The starting design was a 65-residue minibinder that lay against a largely helical target, an HPt domain-containing protein from Bacteroidota.

Target sequence: MSLESFPFHPSFDKEYIAELFDNEASYFLEIMEYFFNNIPTEMSELNETFASGDKLGFAKKLHKMSSMLGCVGQIEFSQLCKEVEKTFLQTQEFIIPQQKMIEDLQELLLHIQNDYDKIKMLTDEAQ

Starting design: SLEKVIQRLIYYAIGNNDFELARAILSYFEKRIEDSGDEDILEYISYLSEYVDLVEEAEEEYLRQ

Here is the predicted structure of the unmutated complex.
């Protein structure tokens, strides 16, 4: 199937995804599997830095989060993670509360999972 | 092509200063491809792995100045 024709949730940058993956759903699904294999660990570690009061650790985890989100076409949220990290390193303040960042990430992950499931189902039906 | 997709992902990860992710992606694709016997793609993955190492070394050298 073509990624250009898929009605992605608005959080995805679908033009970015289509170009990155040569408009091939199979390539996108490969990186999405990698993402979902690793994201639970990254979220657990992010929560751990928050619970322990390790603000610098939290900022460092946002950097890793920005990298992973960009690979799956979550460009806007990836850029937000970078901005929050950068501002913390400069001012020692989070411009978005840590708990809200965690909650927004959790909600975003549900949208990513939902679209992954749909793309996988459509790709499997074409076989 | 798959080579181009892998290259774009690696360039993205390096551009985001995340060399661990770059290596993880290369390892992931290497495992997915190794049974196919496509030696050209596997050789390209090896080349990209060396490229990631060189870029990281250059970044570390720059930061020491």
């Amino acid at each position: 199937m073509s990624l250009e024709s898929f009605p992605f949730h608005p959080s995805f940058d679908k033009e970015y995804i289509a170009e990155l993956f040569d408009n091939e759903a199979s390539y996108f699904l490969e990186i999405m599997e990698y993402f979902f294999n690793n994201i639970p660990t990254e979220m657990s570690e992010l929560n751990e830095t928050f619970a322990s009061g390790d603000k610098l650790g939290f900022a460092k985890k946002l950097h890793k989060m920005s990298s992973m989100l960009g690979c799956v076409g979550q460009i806007e949220f990836s850029q937000l993670c970078k901005e929050v990290e950068k501002t913390f390193l400069q001012t020692q303040e989070f411009i978005i509360p840590q708990q809200k960042m965690i909650e927004d990430l959790q909600e975003l992950l549900l949208h990513i999972q939902n679209d992954y499931d749909k793309i996988k189902m459509l790709t499997d039906e074409a076989q | 092509s798959l080579e181009k997709v892998i290259q774009r992902l690696i360039y993205y990860a390096i551009g985001n200063n995340d060399f661990e992710l770059a290596r993880a992606i290369l390892s992931y694709f290497e495992k997915r491809i190794e049974d196919s016997g496509d030696e050209d793609i596997l050789e390209y993955i090896s080349y990209l792995s060396e490229y990631v190492d060189l870029v990281e070394e250059a970044e570390e050298e720059y930061l020491r100045q």

The binder's first helix set Val5, Leu9 and Tyr12 against the target, while its second helix lay across the target's Glu30 and Tyr34. The connecting loop and its neighbors met the target around Lys64 and Ser67. Nothing was assayed: all structures and effects on binding were model predictions. Each variant was compared with its parent, the best design up to that point.

## Glutamate 20 to arginine

The binder's Glu20, in the second helix, formed a salt bridge with the target's Lys64. With arginine in its place, predicted binding was greatly reduced, and the variant could not be placed reliably on the target. Reversing the charge probably turned attraction to the lysine into repulsion.

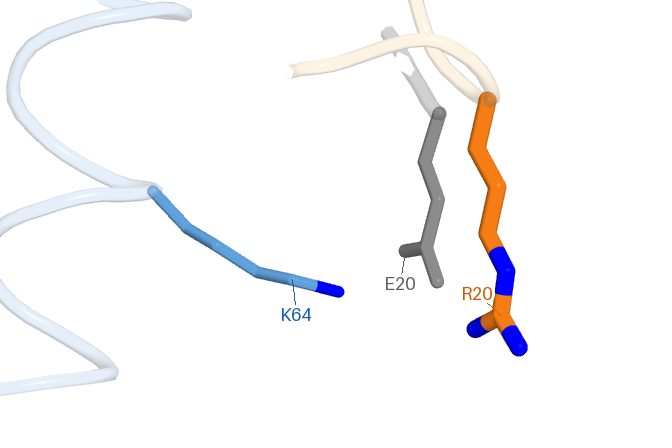
Glutamate 20 to arginine beside the target's Lys64, with the old side chain in gray, the new one in orange and target residues in blue. In every panel, a dashed line is a polar contact in that particular model; some don't hold up in repeat predictions, and the text doesn't count them.

## Arginine 8 to methionine

On the binder's first helix, Arg8 hydrogen-bonded to the backbone of the target's Glu19 and Leu20, rested against Leu20 and paired with Asp22. The predicted effect of methionine was strongly negative, and the binding mode became uncertain. Methionine is long and flexible, but presumably could not stand in for a charged hydrogen-bond donor.

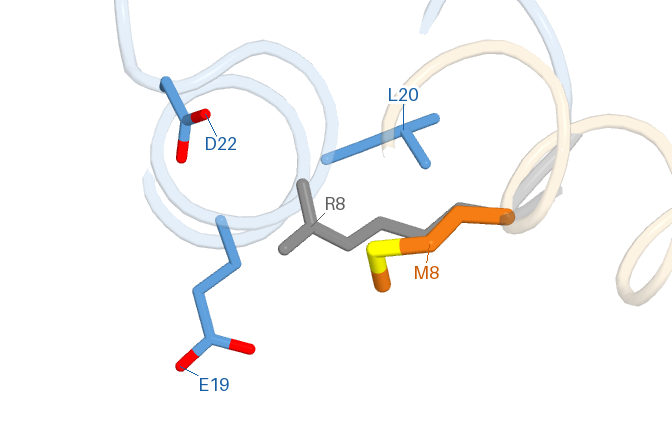
Arginine 8 to methionine, with the target's Glu19, Leu20 and Asp22.

## Aspartate 18 to glutamate

The binder's loop residue Asp18 touched the target's Ser67 and hydrogen-bonded to it. Lengthening it to glutamate left predicted binding essentially unchanged, so the parent was retained. Glu18 lay against the target's His63 and Lys64 and bonded to the Lys64 backbone. The second helix gained packing, but the binder lost hydrogen bonds to the target's Ser66 and the salt bridge from its own Glu20. These gains and losses may have cancelled.

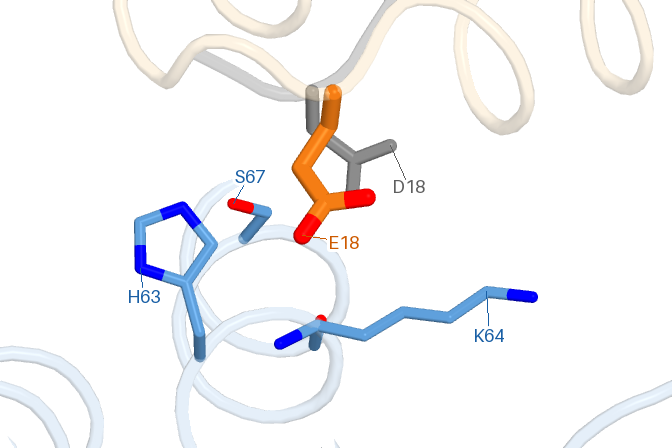
Aspartate 18 to glutamate, with the target's His63, Lys64 and Ser67.

## Valine 5 to leucine

Val5, early in the binder's first helix, sat against the target's Phe21 and Tyr27. The leucine variant was expected to be a much weaker binder and had no well-defined placement. Since both residues are hydrophobic, the likely difficulty was shape, with too little room for a longer side chain against the aromatic rings.

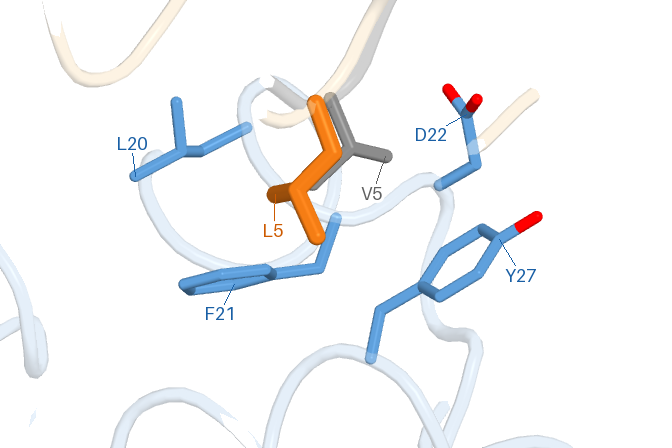
Valine 5 to leucine, with the target's Leu20, Phe21, Asp22 and Tyr27.

## Arginine 8 to histidine

Histidine replaced the binder's Arg8, which had tied together the target's Asp22 and the backbone of Glu19 and Leu20. Predicted binding was sharply reduced, leaving no trustworthy model of the complex. Histidine can donate a hydrogen bond, but it is shorter and mostly neutral, and probably could not serve all these partners.

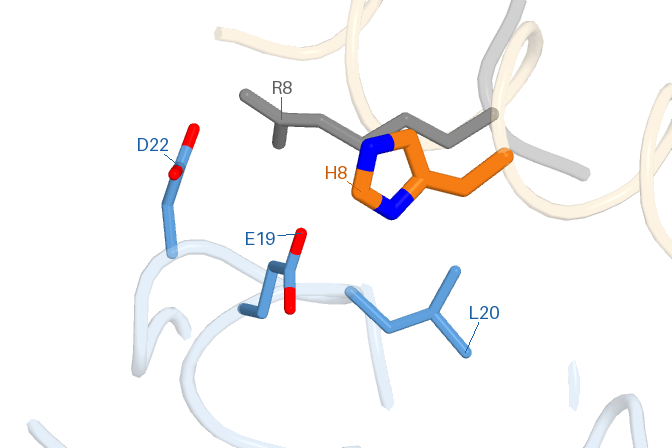
Arginine 8 to histidine, with the target's Glu19, Leu20 and Asp22.

## Glutamate 20 to valine

The binder's Glu20, partner of the target's Lys64, was changed to a small, uncharged valine. The predicted effect was negative. Val20 only grazed the lysine, and the binder's Asn16 lost its hydrogen bonds to the target's Ser66 and Ser67. Removing the negative charge may have loosened this region, although less severely than reversing it.

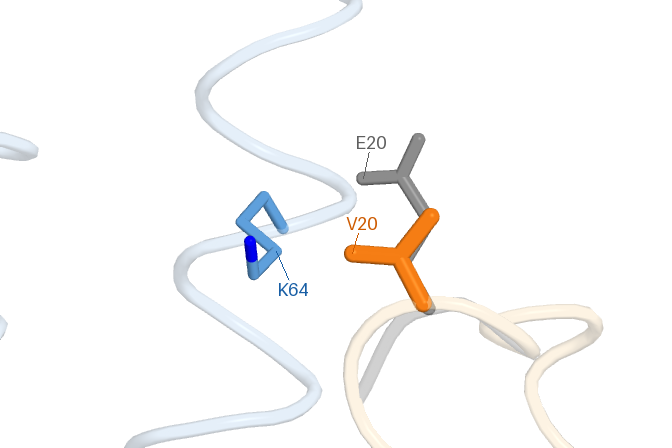
Glutamate 20 to valine, with the target's Lys64.

## Arginine 8 to phenylalanine

Besides its polar bonds, the binder's Arg8 lay against the target's Leu20, and here it was exchanged for an aromatic phenylalanine. This variant was expected to be a far weaker binder, and its position on the target was unresolved. Any packing offered by the ring apparently could not compensate for the lost salt bridge and backbone hydrogen bonds.

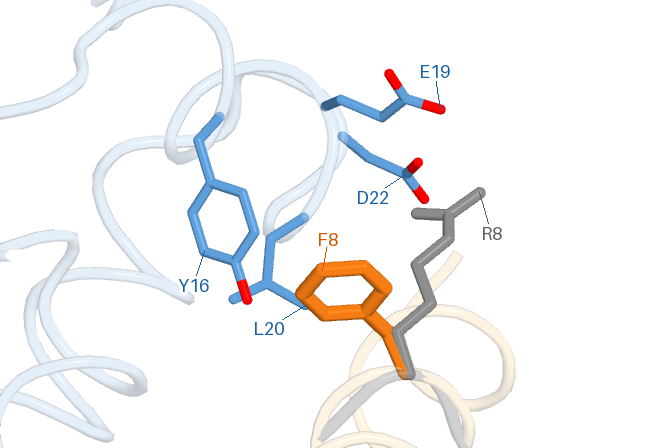
Arginine 8 to phenylalanine, laid onto the parent's pose, with the target's Tyr16, Glu19, Leu20 and Asp22.

## Alanine 24 to threonine

Ala24, in the binder's second helix, rested on the target's Tyr34. Threonine reduced predicted binding. It still touched Tyr34, and the binder's Asp18 even gained a salt bridge to the target's Lys64, so the contacts alone did not explain the result. A branched side chain may have been too bulky so close to the ring.

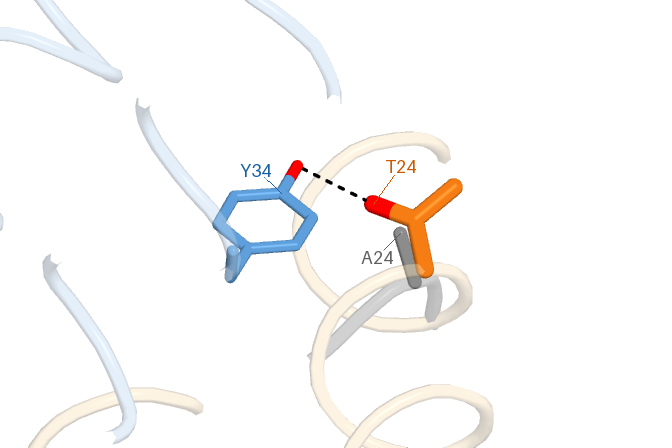
Alanine 24 to threonine, with the target's Tyr34.

## Leucine 9 to glutamine

The binder's Leu9 projected from the first helix into a hydrophobic patch formed by the target's Leu20, Phe21, Ile31 and Cys71. With glutamine there, predicted binding was reduced and no dependable arrangement emerged. Although similar in size, glutamine would probably have buried a polar amide with few hydrogen-bond partners.

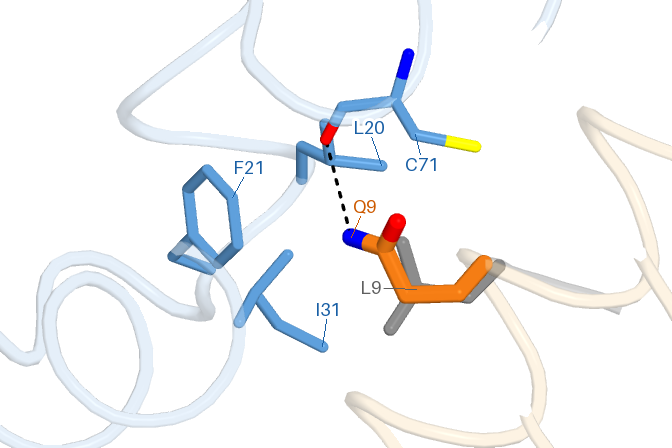
Leucine 9 to glutamine, with the target's Leu20, Phe21, Ile31 and Cys71.

## Leucine 9 to tyrosine

Tyrosine was next substituted for the binder's Leu9, amid the target's Leu20, Phe21, Ile31 and Cys71. The predicted effect was markedly negative, and the fit to the target could not be established. The rigid ring and its hydroxyl were probably too large and too polar for a space that accommodated leucine.

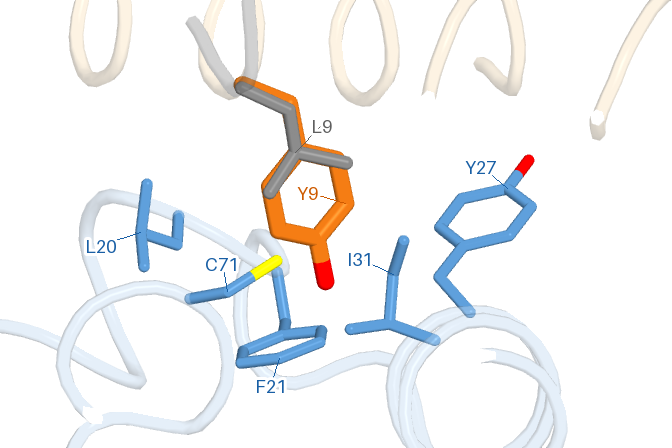
Leucine 9 to tyrosine, with the target's Leu20, Phe21, Tyr27, Ile31 and Cys71.

## Arginine 8 to serine

Serine replaced the binder's Arg8, whose long side chain reached the target's Glu19, Leu20 and Asp22. Predicted binding was greatly reduced, with no reliable complex. Together with methionine, histidine and phenylalanine, this suggested that neither bulk nor polarity sufficed, and that the site needed arginine's combination of reach, charge and hydrogen-bond donors.

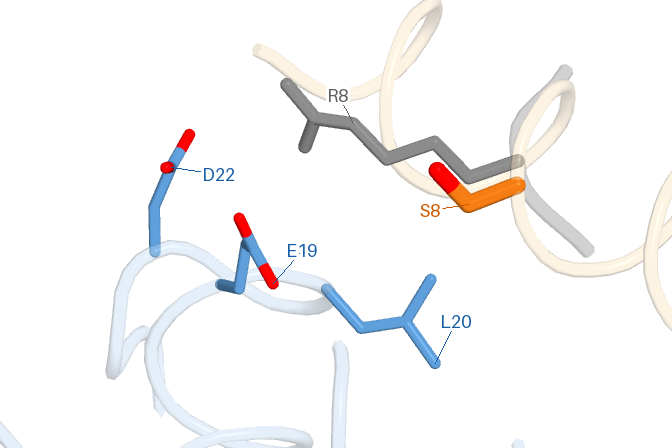
Arginine 8 to serine, with the target's Glu19, Leu20 and Asp22.

## Glutamate 20 to aspartate

The binder's Glu20, salt-bridged to the target's Lys64, was shortened to aspartate. Predicted binding was about the same, and the parent stayed in place. Asp20 made only marginal contact with the lysine. Set beside the arginine and valine variants, this implied that a negative charge in the vicinity mattered more than a direct salt bridge.

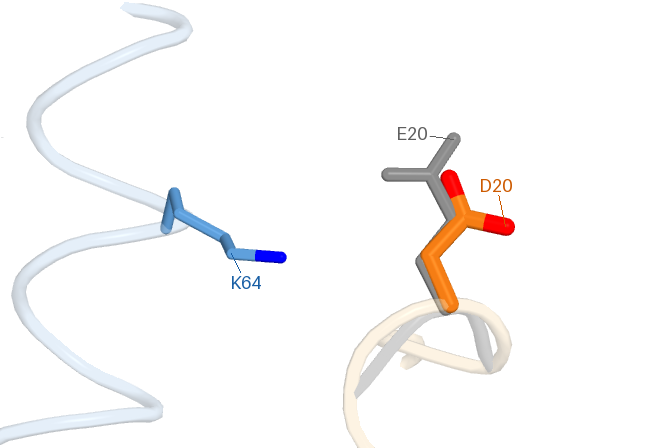
Glutamate 20 to aspartate, with the target's Lys64.

## Leucine 9 to glutamate

Glutamate was introduced at the binder's Leu9, which had occupied the patch of the target's Leu20, Phe21, Ile31 and Cys71. The result was expected to be a much weaker binder, and its placement was uncertain. Burying a charge generally costs more than burying an amide, which may explain why glutamate fared worse than glutamine.

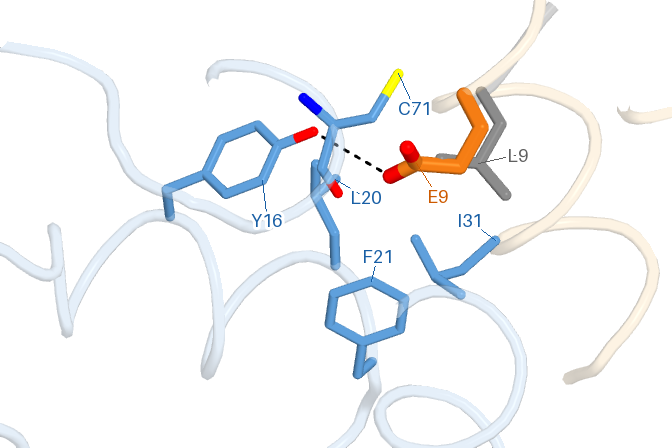
Leucine 9 to glutamate, with the target's Tyr16, Leu20, Phe21, Ile31 and Cys71.

## Phenylalanine 29 to arginine

Phe29, in the binder's second helix, leaned on the side chain of the target's Glu30. The predicted effect of arginine was negative. Arg29 did form a salt bridge with Glu30, and the binder's Leu2 and Ile25 gained packing. However, the binder's Ser1, Leu9 and Tyr12 lost contact with the target's Asp22, Phe21 and Ser66, respectively. The new charge pair may have come at the cost of shifting the first helix.

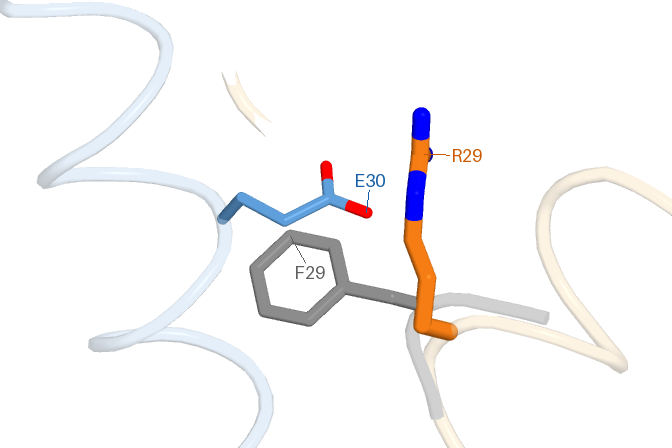
Phenylalanine 29 to arginine, with the target's Glu30.

## Asparagine 16 to methionine

At the end of the binder's first helix, Asn16 hydrogen-bonded to the target's Ser66, Ser67 and Lys82, and through its backbone to His63. Methionine improved predicted binding, and this variant became the parent. Met16 kept the backbone bond and lay across both serines, while the binder's Asp18 gained a salt bridge to the target's Lys64. Exposed hydrogen bonds compete with water, so nonpolar packing and the added charge pair may have been worth more.

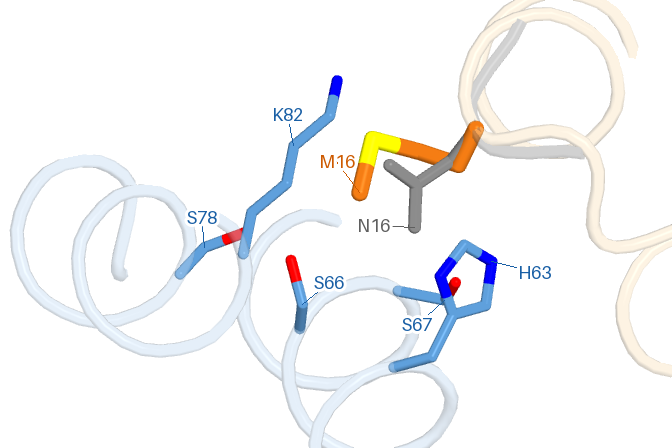
Asparagine 16 to methionine, with the target's His63, Ser66, Ser67, Ser78 and Lys82.

## Tyrosine 28 to phenylalanine

In the Met16 parent, Tyr28 of the second helix touched the target's Tyr34 and hydrogen-bonded to the side chain and backbone of Glu30. Removing its hydroxyl gave what was expected to be a stronger binder, and the replacement was carried forward. Phe28 lay against both Glu30 and Tyr34, and the binder's Arg32 also settled against Glu30. The ring probably seated better without a hydroxyl that had to shed water and meet a particular geometry.

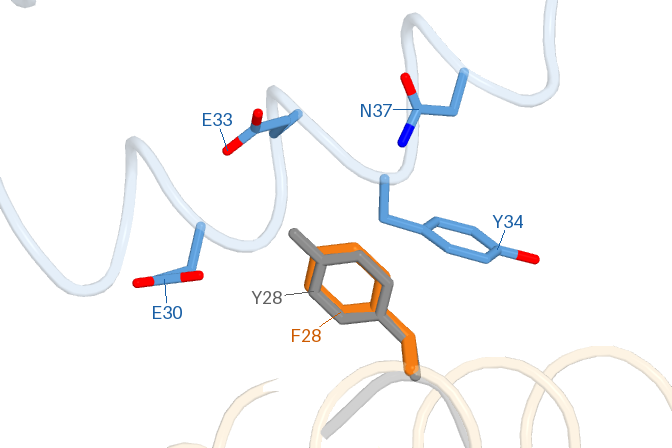
Tyrosine 28 to phenylalanine, with the target's Glu30, Glu33, Tyr34 and Asn37.

## Leucine 21 to tyrosine

In the parent carrying Met16 and Phe28, the second helix placed Leu21 among the target's Tyr34, Ser67 and Met68. Tyrosine greatly reduced predicted binding. It kept those neighbors and also reached the target's Cys71, but the binder's Tyr12 left the target's Ser66 and Ser67 for Tyr16, Ile75 and Ser78. The binder's Arg8 also lost its bond to the target's Leu20 backbone. The larger ring seemed to have displaced the first helix.

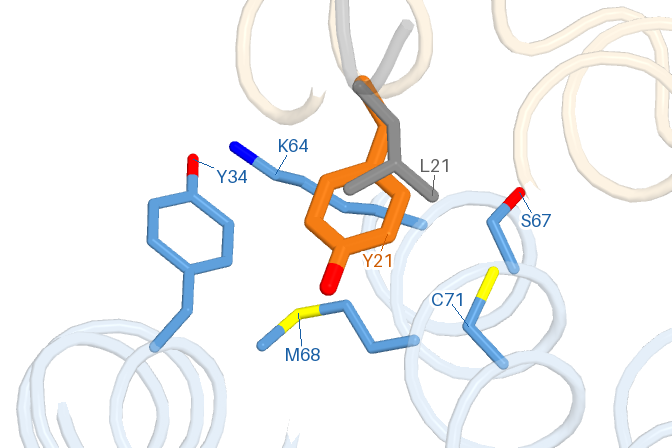
Leucine 21 to tyrosine, with the target's Tyr34, Lys64, Ser67, Met68 and Cys71.

## Alanine 24 to glycine

In the same parent, the binder's Ala24 met the target's Tyr34 and was trimmed to glycine. The predicted effect was positive, and the replacement was kept. Gly24 hardly contacted Tyr34, but the binder's Ile25 now packed against that ring. The binder's Phe28 reached the target's Glu33, and its Leu21 moved from the target's Met68 to Cys71. Although glycine usually destabilizes helices, removing the methyl group probably let this one settle closer, consistent with the penalty for threonine.

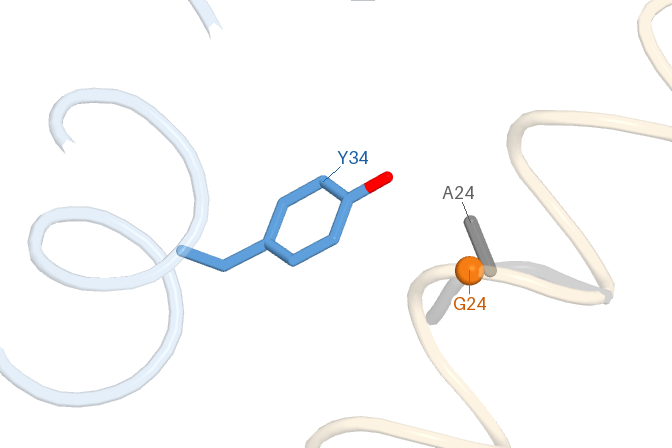
Alanine 24 to glycine, with the target's Tyr34.

## The final design and the target's preferences

The best design combined asparagine 16 to methionine, tyrosine 28 to phenylalanine and alanine 24 to glycine. It was expected to be a much stronger binder than the starting design, and its interface was modelled with confidence.

Final design: SLEKVIQRLIYYAIGMNDFELARGILSFFEKRIEDSGDEDILEYISYLSEYVDLVEEAEEEYLRQ

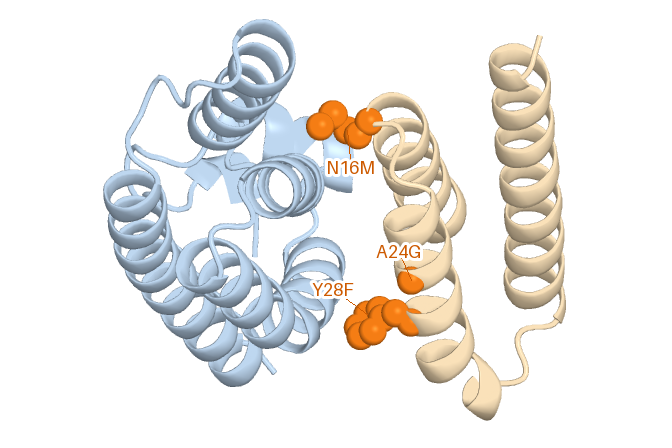
The whole final complex, with the target in pale blue, the binder in pale orange and the side chains that differ from the start as orange spheres.

On the binder's first helix, the predictions favored arginine at position 8, facing the target's Asp22 and the neighboring backbone. They favored closely fitting aliphatic residues beside it: valine at 5 against the target's Phe21 and Tyr27, and leucine at 9 in the patch around Ile31 and Cys71. The binder's Tyr12 lay over the target's Ser67, Gly70 and Cys71 but was never replaced. At position 16, methionine was preferred to asparagine over the target's serines.

Near the target's Lys64, either acidic residue was tolerated at binder positions 18 and 20. Along the target's Glu30 and Tyr34, the predictions favored leucine at binder position 21, glycine at 24 and phenylalanine at 28 and 29. They argued against added bulk at 5, 9, 21 or 24, polarity at 9, and loss of the charge at 8 or 20. An extra salt bridge or hydrogen bond was no guarantee of better predicted binding, which appeared to depend more on both helices remaining closely seated.